# Shaping a nanobody against ribosomal protein bS6

The target is bS6, a protein of the small ribosomal subunit, here from Chloroflexota. The site spans several β-strands and a loop, and mixes hydrophobic, aromatic and charged side chains.

Target sequence: MVAQRVRDYEMVIILSPEATEDELTGILDRVDGWITERGGEIKERDIWGLKRFAYPIKKFMEGNYSLTTFKIDVGMAQDLDRYLKSSEDILRALVVKL

Starting nanobody: QVQLVESGGGLVQAGGSLRLSCAASGSTFRILMAGWYRQAPGKERELVAAILLSVFQDYADSVKGRFTISRDNAKNTVYLQMNSLKPEDTAVYYCNFLVRIYEGGSRVLGFYWGKGTPVTVSS

In silico complex, binder last:
Amino acid sequence: MVAQRVRDYEMVIILSPEATEDELTGILDRVDGWITERGGEIKERDIWGLKRFAYPIKKFMEGNYSLTTFKIDVGMAQDLDRYLKSSEDILRALVVKL
Amino acid sequence: QVQLVESGGGLVQAGGSLRLSCAASGSTFRILMAGWYRQAPGKERELVAAILLSVFQDYADSVKGRFTISRDNAKNTVYLQMNSLKPEDTAVYYCNFLVRIYEGGSRVLGFYWGKGTPVTVSS
């Protein structure tokens, strides 16, 4: 296995619309820590804030959106995806390789 | 600054197809999220389709299976392919971009709307 294939990624994390600023920061810091503990590097974090998308049927839900740009090994990015999906305090996450 | 220009609207018979384009120009930027909205006379503007980054898209139920949103990052353009058009799809269609702008060492987020492109579907 080639463990040294570091790539650039972006992730969007959607958190509860009812979360406080401290809760949002705490969750995002936990995810950043997960990445850095595995040799990744956080490049940027953009907080988009509370977003609401109204549909006749709810497909894009209201929530606190953020975008993080980072580097991590390709194998760890798959582990990150599983970690995010198992996290009950994260409503939705999307990880995209750049 | 970023400018959005929609194109591809017009008059079409029911059952026909149109492809709308929304081209962005201006400062150095990245498109983070894009959406197509429509507004029929006397109604509120409604979200029809949206795309987040390049991988997650969703649609209003009324157009699901008939409309497809896509993007071409090389051209900074977002498309709405509209198939099996119905008279109920008659509206002015607007695009909206959330972008990250890189300008003079600064990074900012911006929301931009197009001017709209009318679509009329006749019986």

Every structure and binding outcome here is predicted, not measured. Residues are numbered sequentially along each chain, not by an antibody scheme. Swaps are always in the binder, and each variant is made from, and compared with, the best design so far.

## 1. What do R107S and L109N do together?

In CDR3, R107 forms a salt bridge with target E44, and L109 rests against target W48. The variant comes out behind in the prediction. No reliable pose emerges, but losing both a charge pair and a hydrophobic contact is a plausible cause.

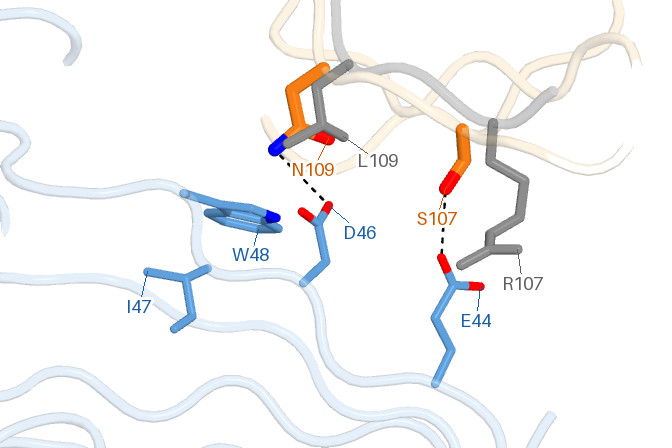
R107S and L109N near target E44, D46, I47 and W48, with old side chains gray, new ones orange and target residues blue. In every panel, a dashed line is a polar contact in that particular model; the text counts only contacts that most of the models share.

## 2. How does the design fare with L32G and L52V?

L32 in CDR1 touches target W48, while L52 in CDR2 meets target V12, W48 and L94. The modelled interaction gets weaker, and the binder's placement is uncertain. Both swaps shrink side chains, which may leave W48 less covered, though neither can be blamed alone.

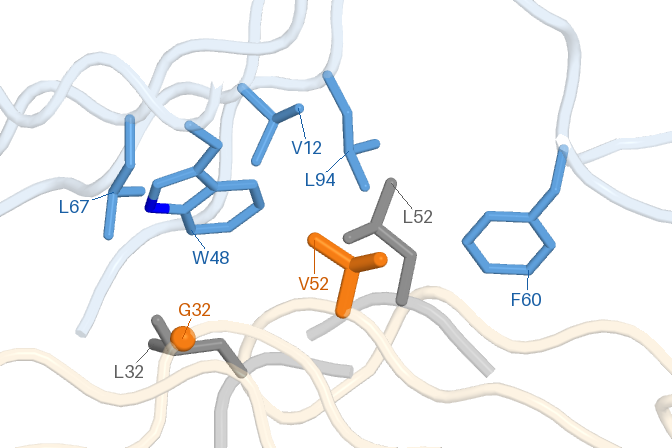
L32G and L52V with target V12, W48, F60, L67 and L94.

## 3. What follows from D58L and L109I?

D58 in CDR2 lies against target K59 and F60, and L109 against target W48. The predicted effect is negative. Without a dependable structure, it is unclear whether the lost charge at 58 or the altered branching at 109 matters more.

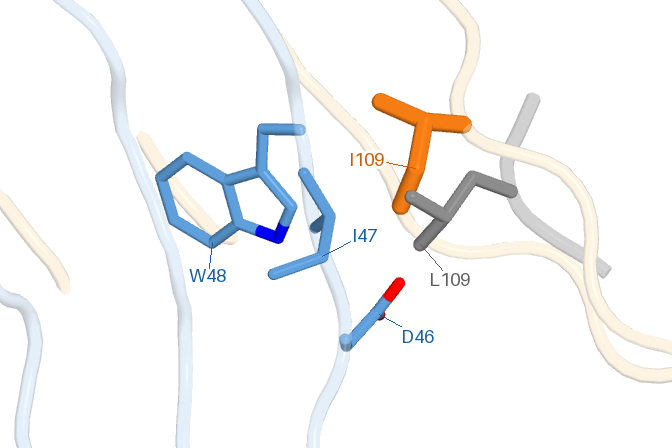
L109I beside target D46, I47 and W48.

## 4. What happens when L52G is paired with L53W?

These CDR2 leucines share target V12, with L52 also reaching target W48 and L94, and L53 reaching target V96. The variant scores far below the starting design and has no trustworthy pose. A gap beside a bulky ring could spoil the fit against the strands.

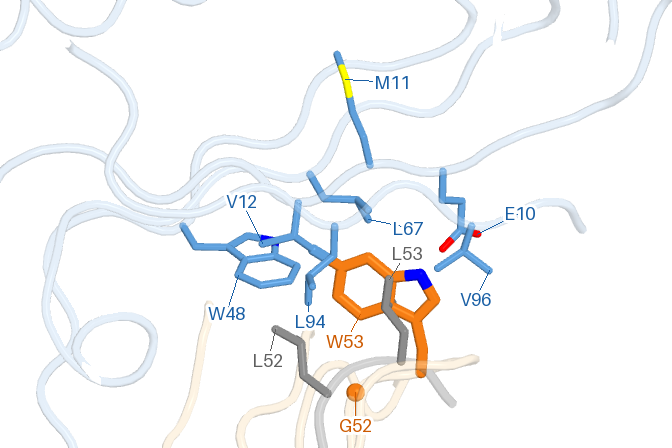
L52G and L53W among target V12, W48, L94 and V96.

## 5. What does R100P change?

R100 in CDR3 forms salt bridges with target E44 and D46. The prediction stays about level, and the swap is not kept. Proline makes no lasting contact, but binder R107 picks up target D46, and binder L53 touches target E10. The other arginine may be compensating.

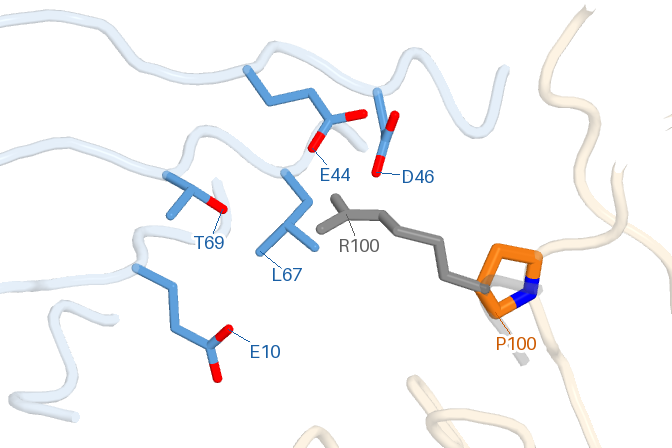
R100P with target E10, E44 and D46.

## 6. How does L53P affect the interface?

L53 sits against target V12 and V96. With proline there, the nanobody is predicted to bind much more weakly. Its contacts cannot be read with confidence; proline may both reduce hydrophobic reach and distort the CDR2 backbone.

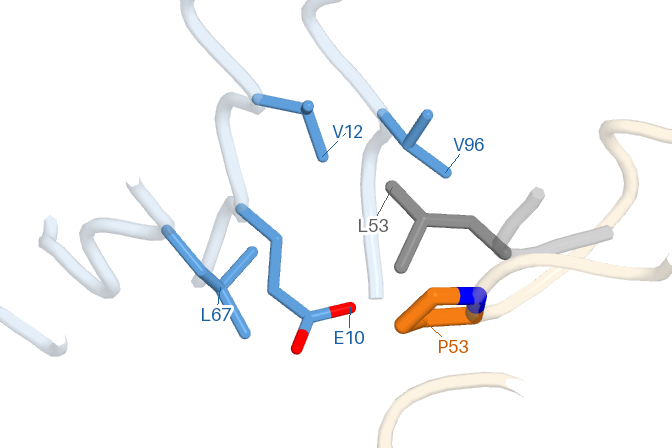
L53P near target E10, V12, L67 and V96.

## 7. What does L53W do by itself?

This swap replaces the same contact with target V12 and V96, now leaving binder L52 intact. The predicted effect is strongly negative, again without a reliable pose. Tryptophan is probably too large here, and could by itself account for the outcome of variant 4.

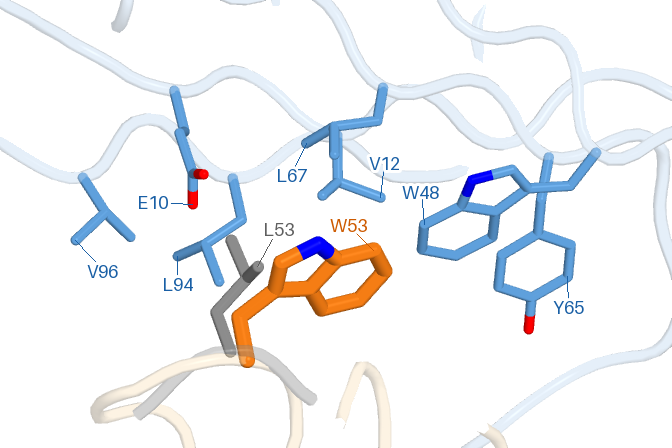
L53W among target E10, V12, W48, L67 and V96.

## 8. Does F111L make a difference?

F111 in CDR3 has no consistent partner on the target. The variant scores about the same as the starting design and is set aside. Leucine finds no partner either, which likely explains the indifference.

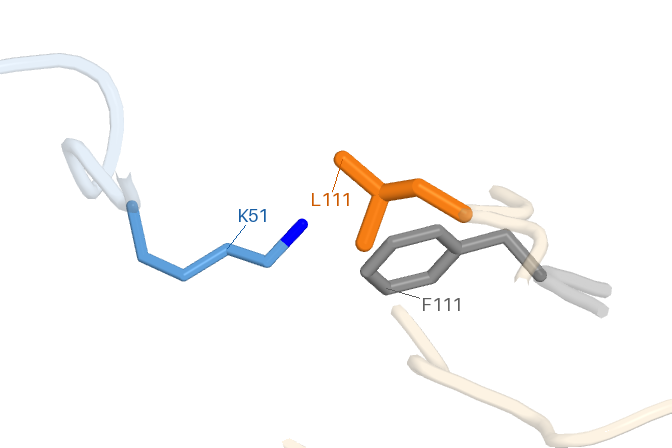
F111L near target K51.

## 9. What comes of L32Y?

L32 leans on target W48. The modelled interaction is essentially unchanged, so leucine stays. Tyrosine keeps W48 and adds target L67, while binder A60 meets target Y55. There seems to be room for a ring, but extra contacts need not bring a gain.

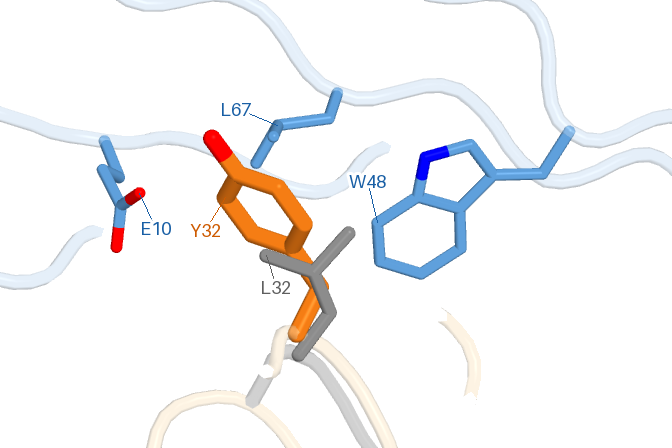
L32Y with target E10, W48 and L67.

## 10. How do L98F and F111D play out?

In CDR3, L98 touches target W48, while F111 has no steady contact. The pair comes out ahead in the prediction and becomes the best design so far.

F98 lies against both W48 and K51 of the target, and D111 forms a salt bridge with that lysine. Binder R107 also gains a bridge to target D46. The broader ring and the new charge pairs could each help, but this variant cannot separate them.

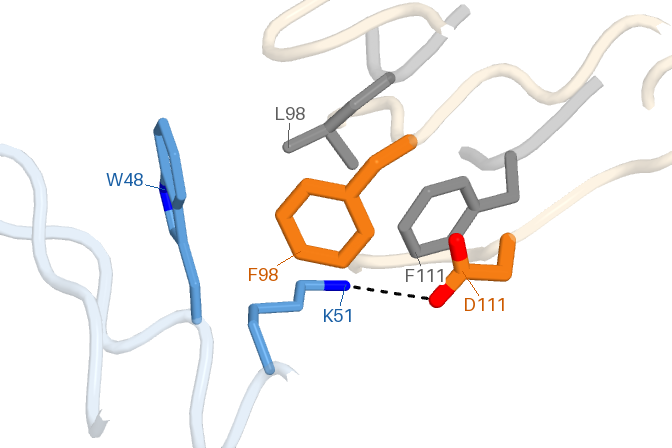
L98F and F111D beside target W48 and K51.

## 11. What is the effect of D111Q?

D111 pairs with target K51. With neutral glutamine, the prediction hardly moves, and aspartate is retained. Q111 only grazes the lysine, so the salt bridge appears dispensable. That points toward F98 as the source of the previous gain, although L98F is never tested alone.

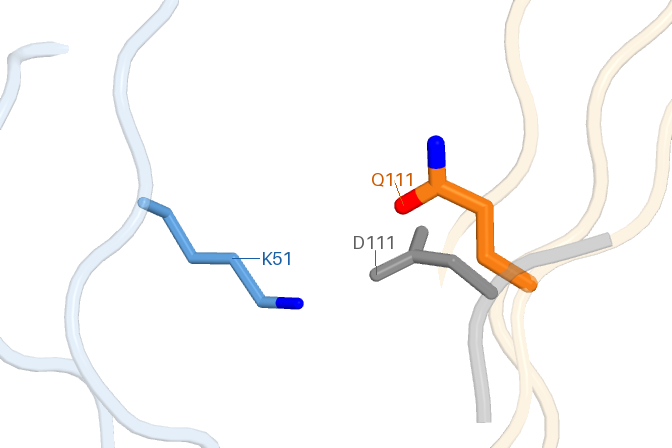
D111Q next to target K51.

## 12. Where does R100H leave the design?

In the best design so far, R100 bridges to target D46. The variant scores about level and is not adopted. Histidine hydrogen-bonds to D46, and binder L53 settles against target V96. As with proline, the arginine seems replaceable.

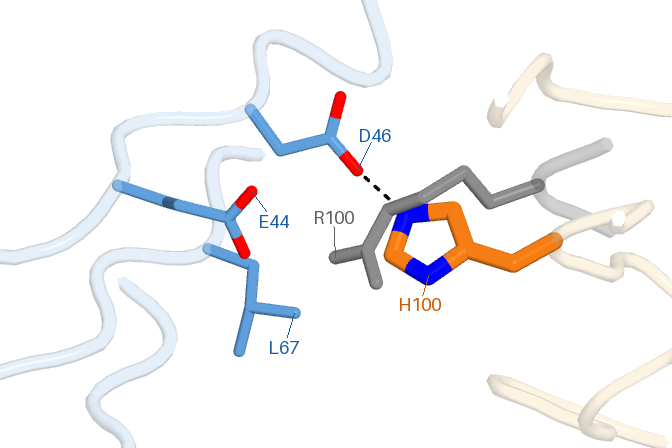
R100H with target E44, D46 and L67.

## 13. What happens with L53S?

At this stage L53 only brushes target E10, V12, W48, L67 and V96. The variant falls far behind in the prediction.

Serine hydrogen-bonds to target E10, but binder R30 loses its salt bridge to that residue. Binder M33 also leaves target W48, and binder K64 approaches the like-charged target K58. Leucine's light contacts may add up to a hydrophobic fit that a small polar group cannot replace.

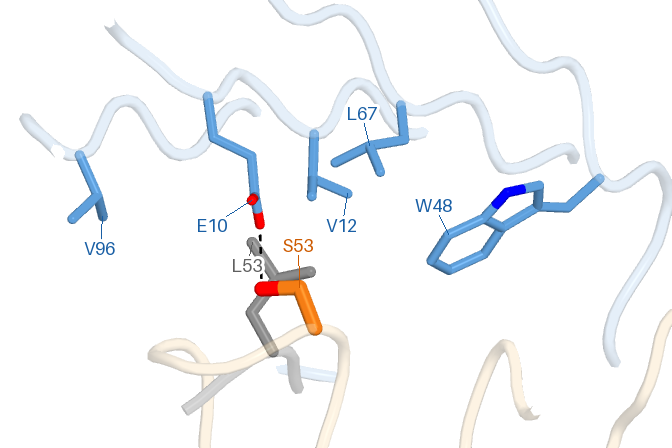
L53S among target E10, V12, W48, L67 and V96.

## 14. How does R100K compare?

R100 has target D46 as its salt-bridge partner. The lysine version is predicted to bind more tightly and is carried forward. K100 bridges to both E44 and D46 of the target and also nestles against D46. Since removing the charge cost little earlier, the gain probably reflects how the slimmer lysine fits between these acids, more than charge alone.

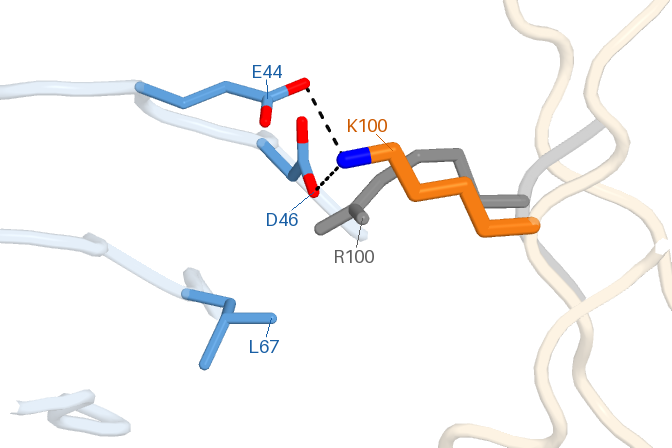
R100K near target E44, D46 and L67.

## 15. What does L52I do?

L52 now contacts target V12, W48 and F60. The modelled interaction gets much stronger, making this the best design so far.

I52 sits against target W48 and L94, and the nanobody shifts. Binder L53 gains target W48 and L67, while binder framework residue L47 trades target I57 for R52. Binder M33 and A50 give up target F53 and F60, respectively. Isoleucine branches closer to the backbone than leucine, which may let the whole binding face seat differently.

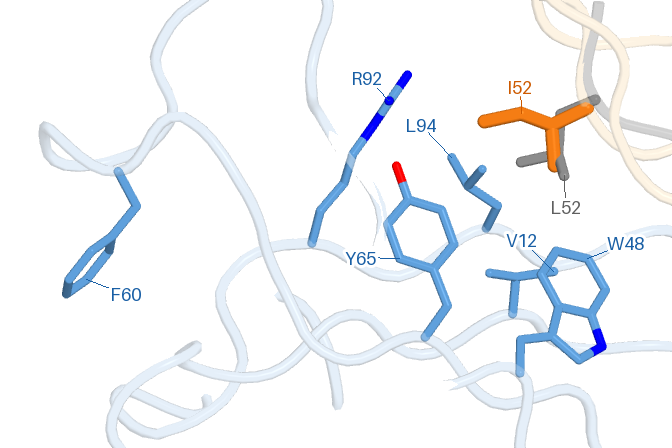
L52I with target V12, W48, F60 and L94.

## 16. Does Y59V alter the prediction?

Y59 in CDR2 skims A54 and Y55 in the target's loop. The predicted effect is neutral, and tyrosine stays. Valine touches the same pair just as lightly, suggesting a peripheral position.

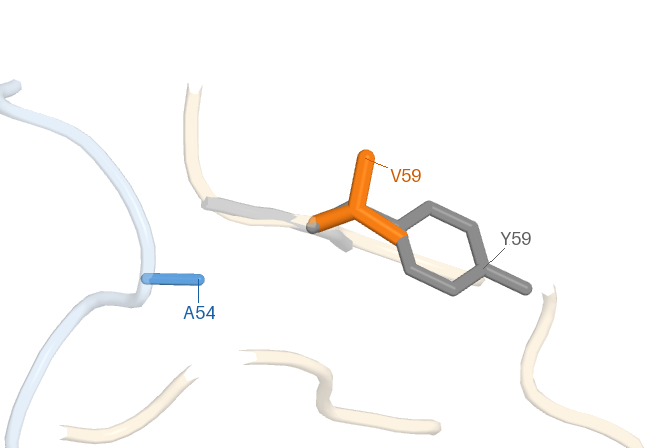
Y59V beside target A54.

## 17. What results from G110Q?

G110 in CDR3 makes no sustained contact with the target. The variant scores on a par with the best design so far and is not kept. Glutamine also stays clear, presumably facing solvent.

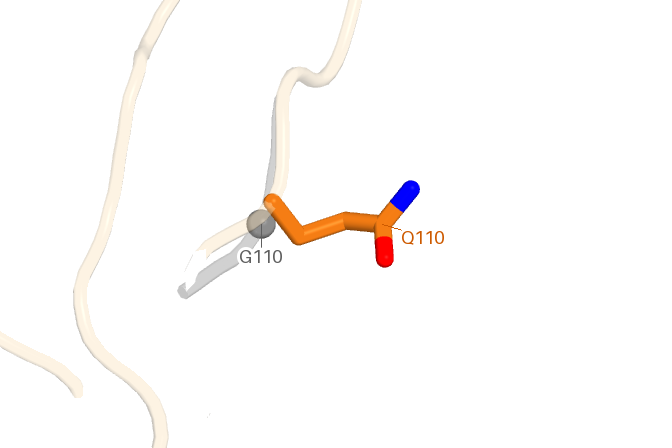
G110Q, with no target residue close enough to be drawn.

## 18. How does the interface respond to L32F?

L32 still rests on target W48. Predicted binding is much the same, so leucine remains. Phenylalanine reaches target D46 and L67 as well as W48. As with tyrosine, the ring appears to fit without offering more than leucine does.

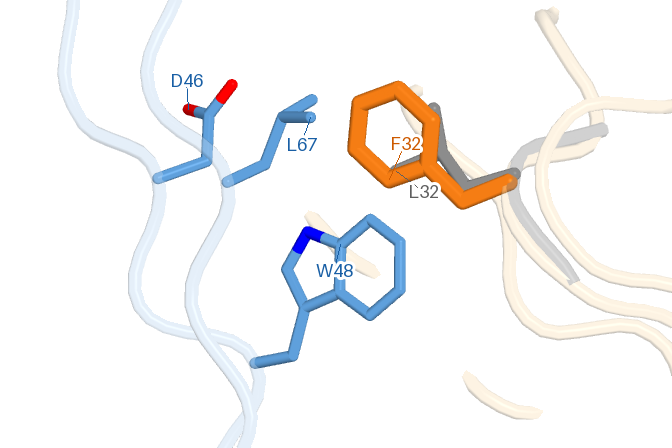
L32F with target D46, W48 and L67.

## 19. What do I52F and F98M do in combination?

I52 touches target W48 and L94, and F98 touches target W48 and K51. The variant is predicted to bind far more weakly, and neither swap is kept.

M98 retains both partners, while F52 spreads across target V12, W48, F60, Y65 and L94. The pose moves: binder L47 loses target R52 and A54, and binder L53 loses target W48. New contacts include binder M33 with target F53, and a hydrogen bond from binder E44 to target Y55. The ring at 52 may undo the seating that isoleucine allowed, but F98M could share the blame.

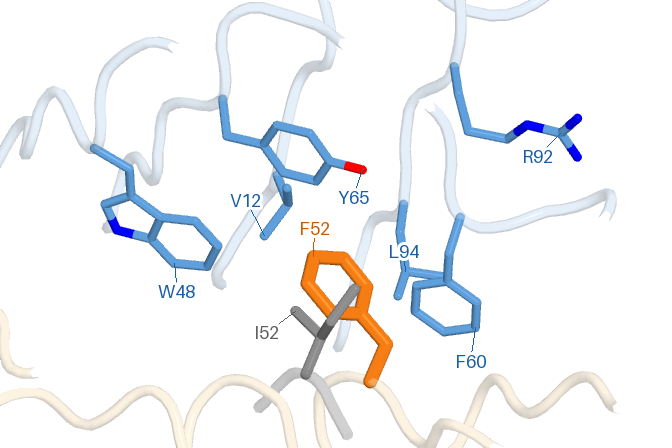
I52F among target V12, W48, F60, Y65 and L94.

## The final design

The best design overall is variant 15, which carries L52I, L98F, R100K and F111D. It scores far above the starting nanobody, and its interface is predicted with confidence.

Final sequence: QVQLVESGGGLVQAGGSLRLSCAASGSTFRILMAGWYRQAPGKERELVAAIILSVFQDYADSVKGRFTISRDNAKNTVYLQMNSLKPEDTAVYYCNFFVKIYEGGSRVLGDYWGKGTPVTVSS

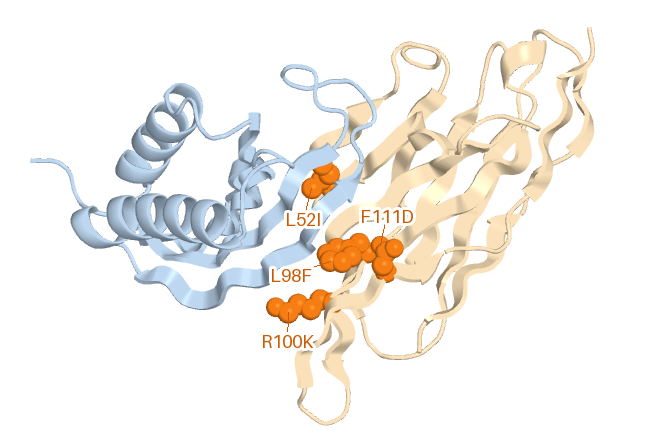
The final complex, with the target pale blue, the binder pale orange and side chains that differ from the start as orange spheres.

## What this target wants from a binder

The predictions favor closely fitted hydrophobic side chains over target W48 and the nearby V12, L67 and L94. At binder position 52 they prefer isoleucine. At 53 they prefer leucine, with proline, tryptophan and serine each scoring far below it. Position 32 accepts leucine or an aromatic ring about equally, and phenylalanine at 98, against target W48 and K51, is a likely asset.

Around this core, lysine is the favored residue at binder position 100, facing target E44 and D46. The final model also pairs binder R30, D58 and R107 with target E10, R92 and E44, respectively, though none of these is tested alone. The bridge from binder D111 to target K51 appears optional, and the swaps at 59 and 110 matter little.

The predictions argue against replacing L53 and, less certainly because the swaps came in pairs, against shrinking 32 and 52, putting a ring at 52, or disturbing 58, 107 and 109. They tend to reward the shape of a side chain more than the addition of contacts.